The target is a bacterial protein containing a pyridoxamine 5'-phosphate oxidase N-terminal domain. Its site centres on a helix with an exposed hydrophobic face, next to a stretch of strand and loop near the C-terminus.

Target sequence: MPRSRKQHSTLESWESRTRPARHSRPESTRLWRVFNMIDMSGQMKELVDTNHADGWTCTVGSADKDGQPQVSLKGSMMVFDSETLAYWERAKQTALENVAANPKVMVFYNNMSDRIRWRFWGTAEVHESGPIRDEVMSRTVEAELERDPDRLGVAVLVKVNKIAELAGTVLQER

Starting minibinder, 65 residues: MVKKVKEIVDEMVYLLENPQFSEEMEKRVEELIFLYLKYVGSISDKNAQEFRERIRKAFEKYLEL

Computed backbone of the complex, before any changes:
């Protein structure tokens, strides 16, 4: 129902009764923050985690310091947590060099069977050692790990800040 | 699927535009947000754009209260 507005306060005292409630209530701000989250824990995790096995191998776009793009296939892509993707980087070539020089990446998932086309924008973080690398390695699909028998690869995390459909519609954004 | 997401968005927008400022209302809106995020990736581009804009406009009104 519409709120009754008997009179805008044209009276000049603003300290006593005109202070806006905008962002002053913790719960109001909380719901807005919840809406502006990245949450890949549902269908996105189910489909991305099986991308290689389903035949919809994910693609990673990166660029060097001058903006020269490169695209690579990363079937080890996984939803690491609700707002972070991860993949095992075994090819220490242009794609990894780009990430080191320019951490902005885009991950593309294209499931032609279900006509699901997601683009994930984020910032890459390379883990050459330590518990995050160990966890990503342990969660990497065996088909991709077998291509790195000496386990010389590194873990790349992608902290996602925007997810959109291929045609441009934003699905999630923080 | 689009009807399911539309029902979610319709209720969310209504609650945000007619807030009760109660724990029950806030829990319900939060539930609707998580449902929306779970399903929005499976609907058409045009519908997703329309629904997101409706929600953002509803939040603008809500945050001014």
């Amino acid at each position: 129902m519409p709120r009754s507005r008997k009179q805008h306060s044209t009276l000049e005292s603003w300290e006593s009764r005109t202070r806006p409630a905008r962002h002053s209530r913790p719960e109001s701000t909380r719901l807005w923050r919840v809406f502006n989250m990245i949450d890949m824990s549902g269908q996105m995790k189910e489909l991305v985690d099986t991308n290689h096995a389903d035949g919809w191998t994910c693609t990673v776009g990166s660029a060097d310091k001058d903006g020269q793009p490169q695209v690579s296939l990363k079937g080890s892509m996984m939803v690491f947590d609700s707002e972070t993707l991860a993949y095992w980087e075994r090819a220490k070539q242009t794609a990894l060099e780009n990430v080191a020089a320019n951490p902005k990446v885009m991950v593309f998932y294209n499931n032609m069977s279900d006509r699901i086309r997601w683009r994930f924008w984020g910032t890459a973080e390379v883990h050459e050692s330590g518990p995050i690398r160990d966890e990503v390695m342990s969660r990497t699909v065996e088909a991709e790990l077998e291509r790195d028998p000496d386990r010389l690869g590194v873990a790349v995390l992608v902290k996602v800040n925007k997810i959109a459909e291929l045609a441009g519609t934003v699905l999630q954004e923080r | 699927m689009v009807k399911k997401v539309k029902e979610i968005v319709d209720e969310m927008v209504y609650l945000l535009e007619n807030p009760q400022f109660s724990e029950e209302m806030e829990k319900r809106v939060e539930e609707l947000i998580f449902l929306y995020l779970k399903y929005v990736g499976s609907i058409s581009d045009k519908n997703a754009q329309e629904f997101r804009e409706r929600i953002r406009k509803a939040f603008e009104k809500y945050l001014e209260l």

Structures and binding effects alike are computed, not measured. At the start, binder helices 2 and 3 cover target Leu31, Trp32, Val34 and Phe35, with Ile33 and Phe59 among the binder side chains involved. Binder Glu30 forms a salt bridge with target Arg30, and binder Asp45 hydrogen-bonds to target Thr169.

## Candidate 1: N18W

The binder is altered by N18W, and its predicted grip on the target tightens. Asn18, in the loop after binder helix 1, has no steady partner, whereas the broad tryptophan ring lies against target Glu15. The pose shifts: binder Tyr14 hydrogen-bonds to Glu15, and binder Leu15 and Glu24 meet target Trp14. The gain plausibly comes from engaging this additional target helix. N18W is carried forward.

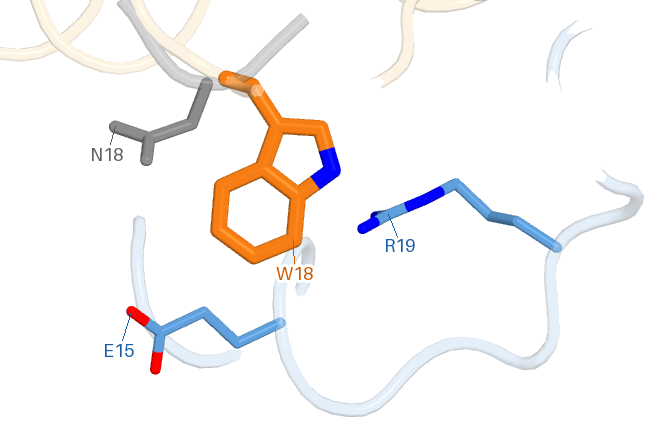
N18W near target Glu15 and Arg19, with the old binder laid onto the new pose, the old side chain gray, the new one orange and target residues blue. Each close-up shows one of several predicted models, with close polar atoms joined by dashes; the discussion ignores those that don't recur across predictions.

## Candidate 2: R28P

Of the running best and the R28P variant, the better predicted binder is the running best, by far. Arg28, in binder helix 2, rests against target Trp14, while the variant cannot be placed reliably. Proline lacks both arginine's reach and a backbone amide hydrogen, so it may remove that contact and distort the helix.

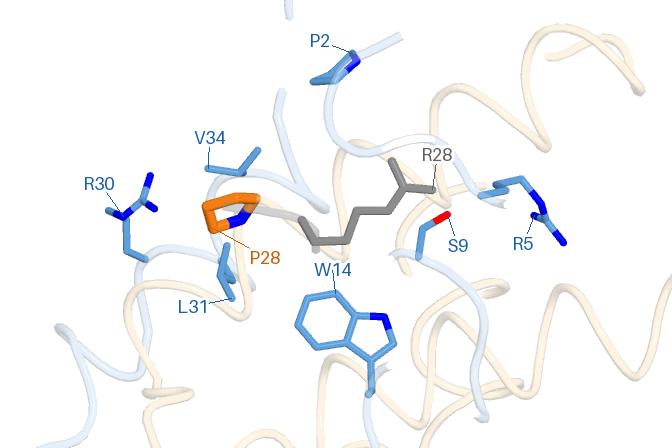
R28P laid onto the earlier pose, with target residues including Trp14, Arg30 and Leu31.

## Candidate 3: F21W and E30Y

Introduced into the running best, F21W and E30Y produce a large predicted loss in binding. In the binder loop, Trp21 packs against target Leu31, which Phe21 only grazes. In helix 2, Tyr30 trades the salt bridge to target Arg30 for contact with Leu31 and Val34. The pose shifts, adding contacts with target Val170 but separating binder Ile33 from target Val34 and binder Phe34 from target Met37. The lost charge pair may matter, though neither substitution is tested alone.

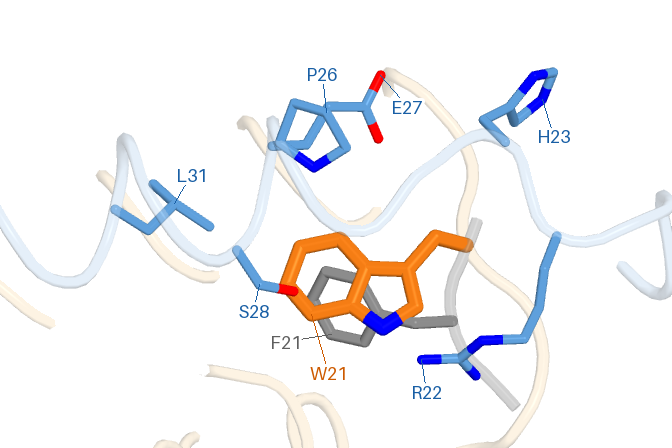
F21W with target residues including Glu27, Ser28 and Leu31.

## Candidate 4: R28I and L63D

Against the running best, R28I with L63D likely loses on predicted binding, and heavily. Beforehand, binder Arg28 touches target Trp14, and Leu63 in binder helix 3 touches target Ser28 and Trp32. The variant has no trustworthy pose. Isoleucine may be too short for Trp14, and aspartate would put a charge against Trp32, but the effects cannot be separated.

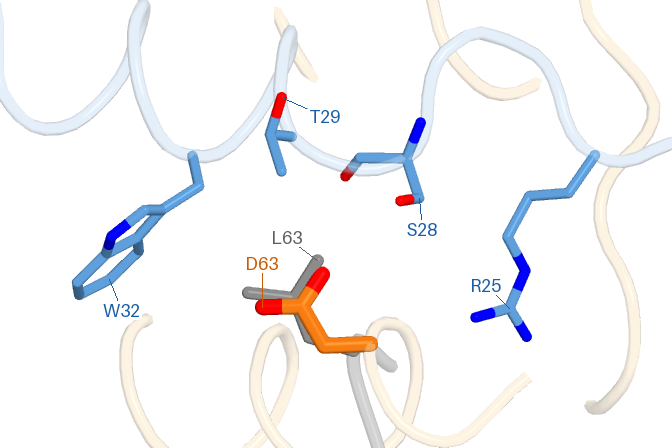
L63D laid onto the earlier pose, with target Arg25, Ser28, Thr29 and Trp32.

## Candidate 5: K38R

K38R is evaluated. Predicted verdict: gain. Lys38, in binder helix 2, makes no lasting target contact. Arg38 keeps the positive charge, forms a salt bridge with target Asp39 and hydrogen-bonds to target Ser41. Its longer side chain and spread of hydrogen-bond donors probably reach this loop more readily. K38R joins the running best.

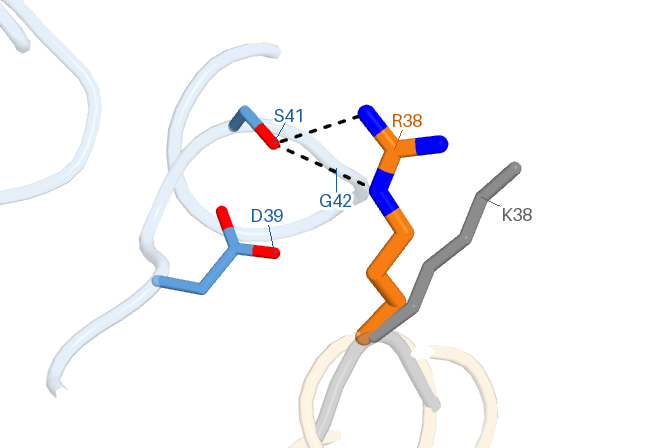
K38R with target Asp39, Ser41 and Gly42, the old binder laid onto the new pose.

## Candidate 6: Q20L

The binder bearing Q20L is predicted to engage the target about as tightly as the running best does. Gln20, in the binder loop, leans on target Arg19, which leucine only brushes. That contact appears to contribute little, and Gln20 stays.

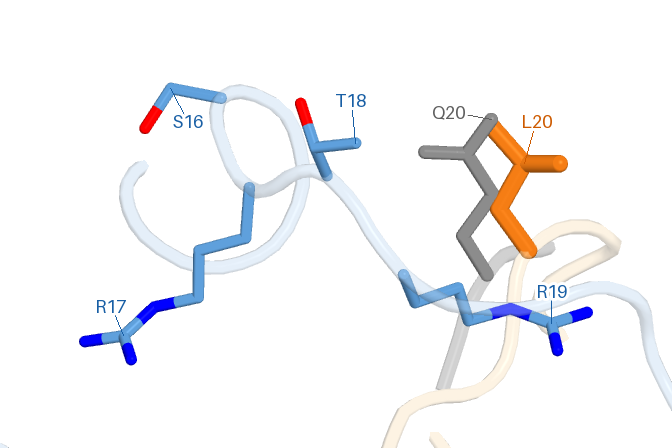
Q20L with target Ser16, Arg17, Thr18 and Arg19.

## Candidate 7: I33M

The binder is altered by I33M, and its modelled grip loosens sharply. Ile33, in binder helix 2, sits among target Leu31, Val34 and Phe35. With methionine, no dependable pose emerges. Both side chains are hydrophobic, so the patch may need isoleucine's compact, branched shape rather than a longer, flexible chain.

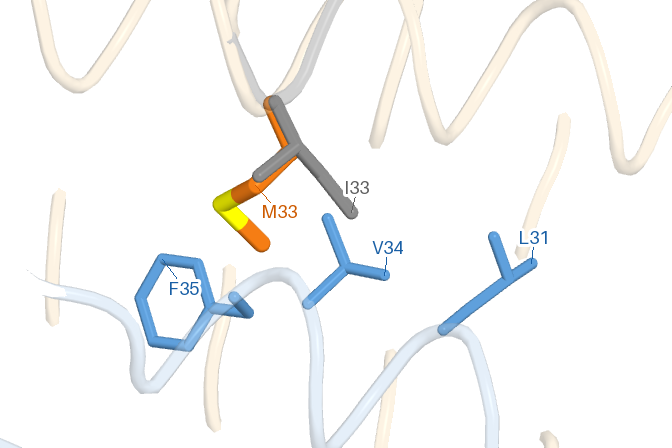
I33M laid onto the earlier pose, with target Leu31, Val34 and Phe35.

## Candidate 8: D45S and R56I

Of the running best and the variant with D45S and R56I, the better predicted binder is the variant. Both positions lie in binder helix 3. Asp45 sits close to the like charge of target Glu165, and serine removes that pairing while keeping a hydrogen bond to target Thr169. Ile56 packs against target Trp32, which Arg56 scarcely reaches, and binder Tyr14 adds packing against target Glu15. Less repulsion, better hydrophobic cover or both could explain the gain. Both substitutions are carried forward.

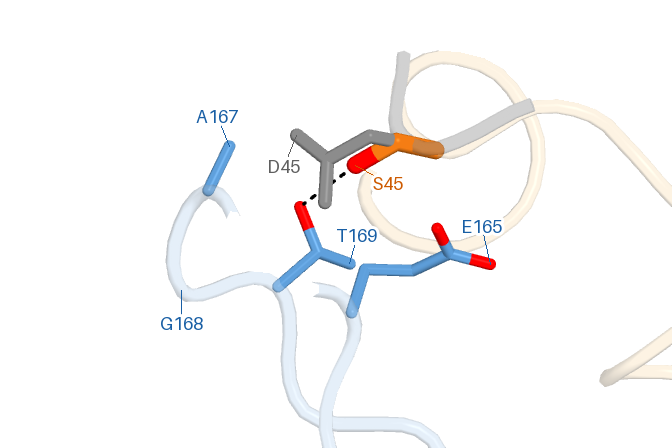
D45S with target Glu165, Ala167, Gly168 and Thr169.

## Candidate 9: V40Y and S45H

Introduced into the running best, V40Y and S45H produce a steep loss in computed binding. Binder Val40, in helix 2, contacts target Leu171, and binder Ser45 bonds to target Thr169. The variant's placement is too uncertain to give contacts. Either new ring might crowd the target's C-terminal segment.

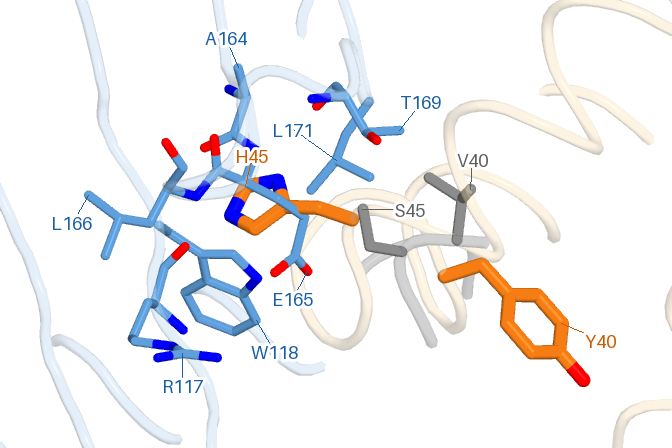
S45H and V40Y laid onto the earlier pose, with target residues including Trp118, Glu165, Thr169 and Leu171.

## Candidate 10: R52W

Against the running best, R52W is expected to lose on binding by a wide margin. Arg52, in binder helix 3, lies against target Phe35 and Val170, a reminder that charged residues also supply packing. The variant yields no reliable pose. A rigid indole may not fit where arginine's flexible chain does.

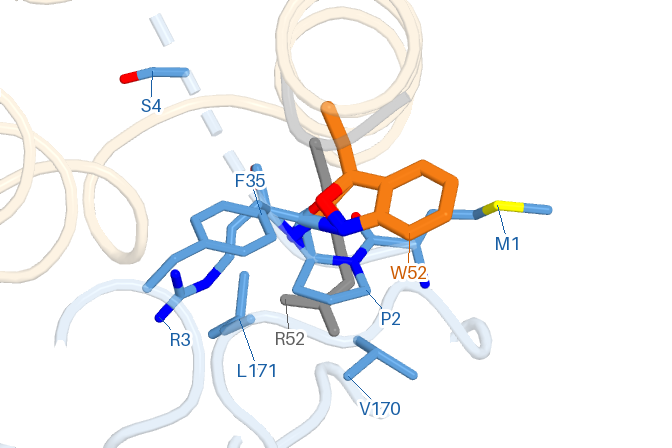
R52W with target residues including Phe35, Val170 and Leu171.

## Candidate 11: E11K

E11K is evaluated. Predicted verdict: neutral. Glu11, in binder helix 1, hydrogen-bonds to target Trp14, while lysine finds no steady partner. The pose shifts, parting binder Tyr14 from target Glu15 and binder Leu15 from Trp14. The contacts do not explain why these losses cost so little. Glu11 stays.

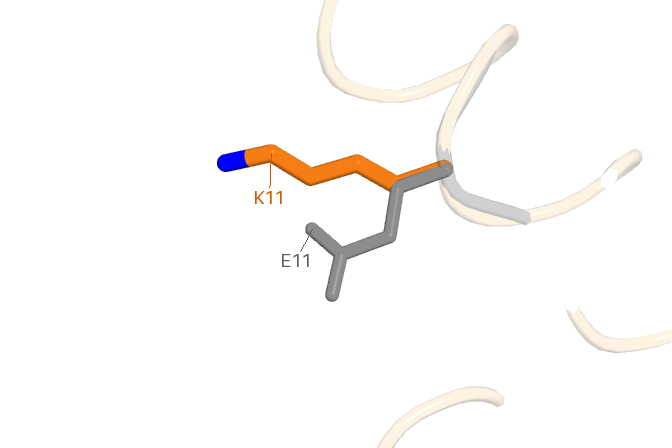
E11K, the old binder laid onto the new pose, with no target residue close enough to draw.

## Candidate 12: S45A

The binder bearing S45A is modelled to engage the target about as tightly as the running best does. Alanine gives up the hydrogen bond to target Thr169 and touches target Glu165 instead. Binder Arg38 also loses its salt bridge to target Asp39. The serine hydroxyl seems dispensable, so a small, uncharged residue may suffice. Ser45 stays.

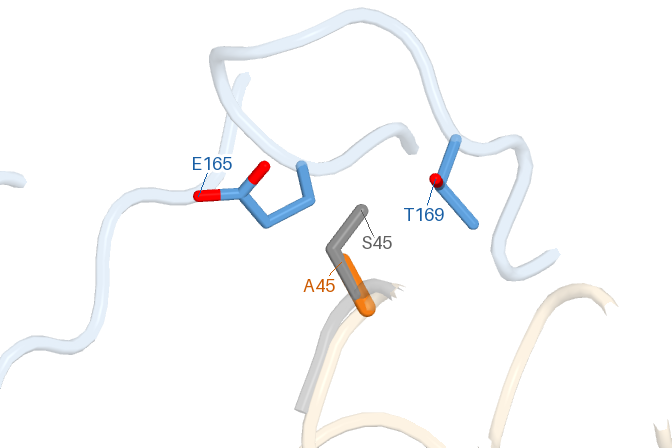
S45A with target Glu165 and Thr169.

## Candidate 13: R38Y

The binder is altered by R38Y, and its predicted grip stays much as it is. Tyrosine replaces arginine's polar links to target Asp39 and Ser41 with packing against Ser41 and Gly42. Binder Ser42 gains a hydrogen bond to target Gln43, and binder Glu11 meets target Leu11. These contacts may offset the lost salt bridge. Arg38 is retained.

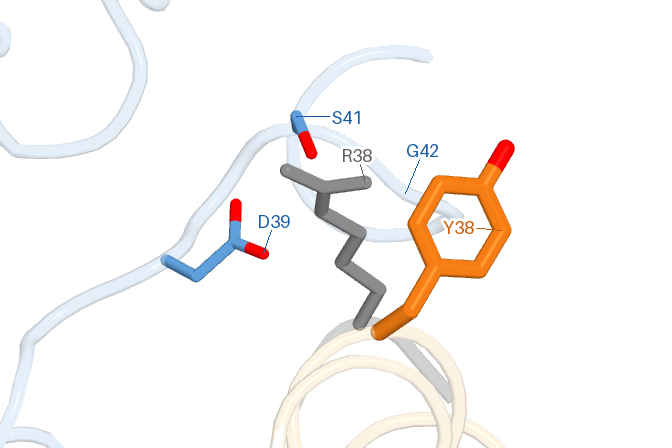
R38Y with target Asp39, Ser41 and Gly42.

## Candidate 14: Q20L and F59M

Of the running best and the variant with Q20L and F59M, the better predicted binder is the running best. Binder Gln20 now touches target Pro20 and hydrogen-bonds to Arg22, and leucine keeps only the Pro20 contact. In binder helix 3, Met59 meets target Leu31, Trp32 and Phe35, as Phe59 does. The pose shifts, and binder Glu11 and Tyr14 lose their links to target Trp14 and Glu15. Losing the aromatic ring is the likelier cause, since Q20L alone is neutral, although that result comes from an earlier running best.

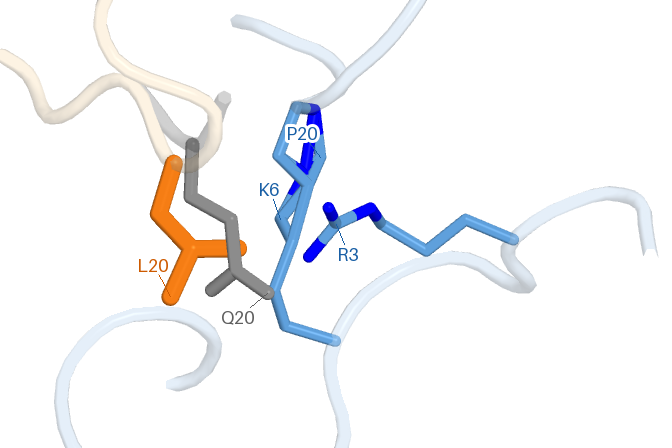
Q20L with target Arg3, Lys6 and Pro20, the old binder laid onto the new pose.

## Candidate 15: E11L

Introduced into the running best, E11L produces a large loss in predicted binding. Leucine's side chain cannot make binder Glu11's hydrogen bond to target Trp14, and the variant has no convincing pose. Lysine loses that bond without penalty, however, so the bond alone is no explanation. This position may instead need a polar or charged side chain.

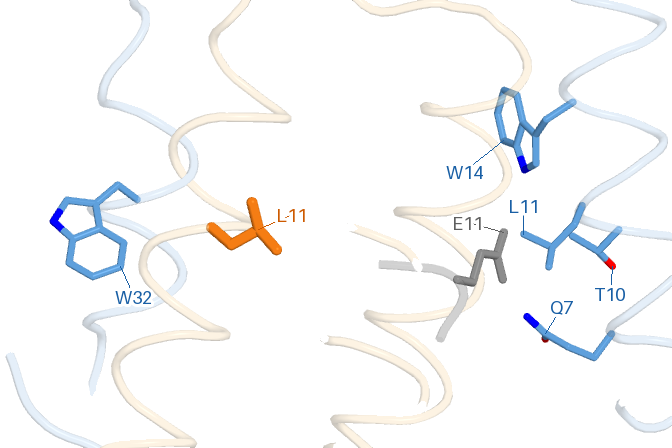
E11L laid onto the earlier pose, with target residues including Thr10, Leu11 and Trp14.

## Candidate 16: Q20D and Q49N

Against the running best, Q20D with Q49N likely ties on predicted binding. Binder Asp20 exchanges contacts with target Pro20 and Arg22 for a salt bridge to Arg19. Position 49, in binder helix 3, only skims target Thr169 with either amide. The loop appears to trade contacts of similar worth, and neither substitution is kept.

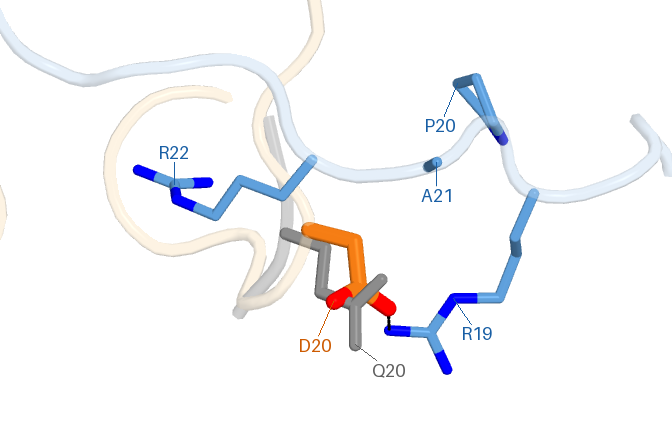
Q20D with target Arg19, Pro20, Ala21 and Arg22.

## The best design

The best design overall is candidate 8, which carries N18W, K38R, D45S and R56I. Its predicted binding is far better than that of the start, and its interface is modelled with confidence.

Final sequence: MVKKVKEIVDEMVYLLEWPQFSEEMEKRVEELIFLYLRYVGSISSKNAQEFRERIIKAFEKYLEL

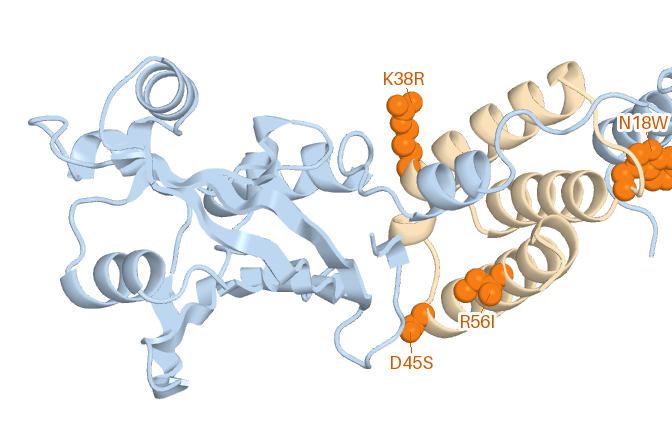
The whole final complex, target pale blue and binder pale orange, with side chains that differ from the start as orange spheres.

## What the predictions favor

The predictions favor close hydrophobic cover of target Leu31, Trp32, Val34 and Phe35. On the binder, this means branched Ile33, flexible Arg52 and probably aromatic Phe59, with Ile56 and Leu63 against target Trp32.

Around that core, they favor binder Trp18 against target Glu15, and arginine or tyrosine at binder position 38 to reach target Ser41. Small, uncharged serine or alanine suits binder position 45, near target Glu165. Binder Arg28 on target Trp14 and binder Glu30 opposite target Arg30 appear worth keeping. Binder position 11 accepts either charge, and position 20 is tolerant.

The binder substitutions to avoid are I33M, R52W, R28P and E11L. The predictions also disfavor F21W with E30Y, R28I with L63D, V40Y with S45H and, less severely, Q20L with F59M, without settling which member of each pair is responsible.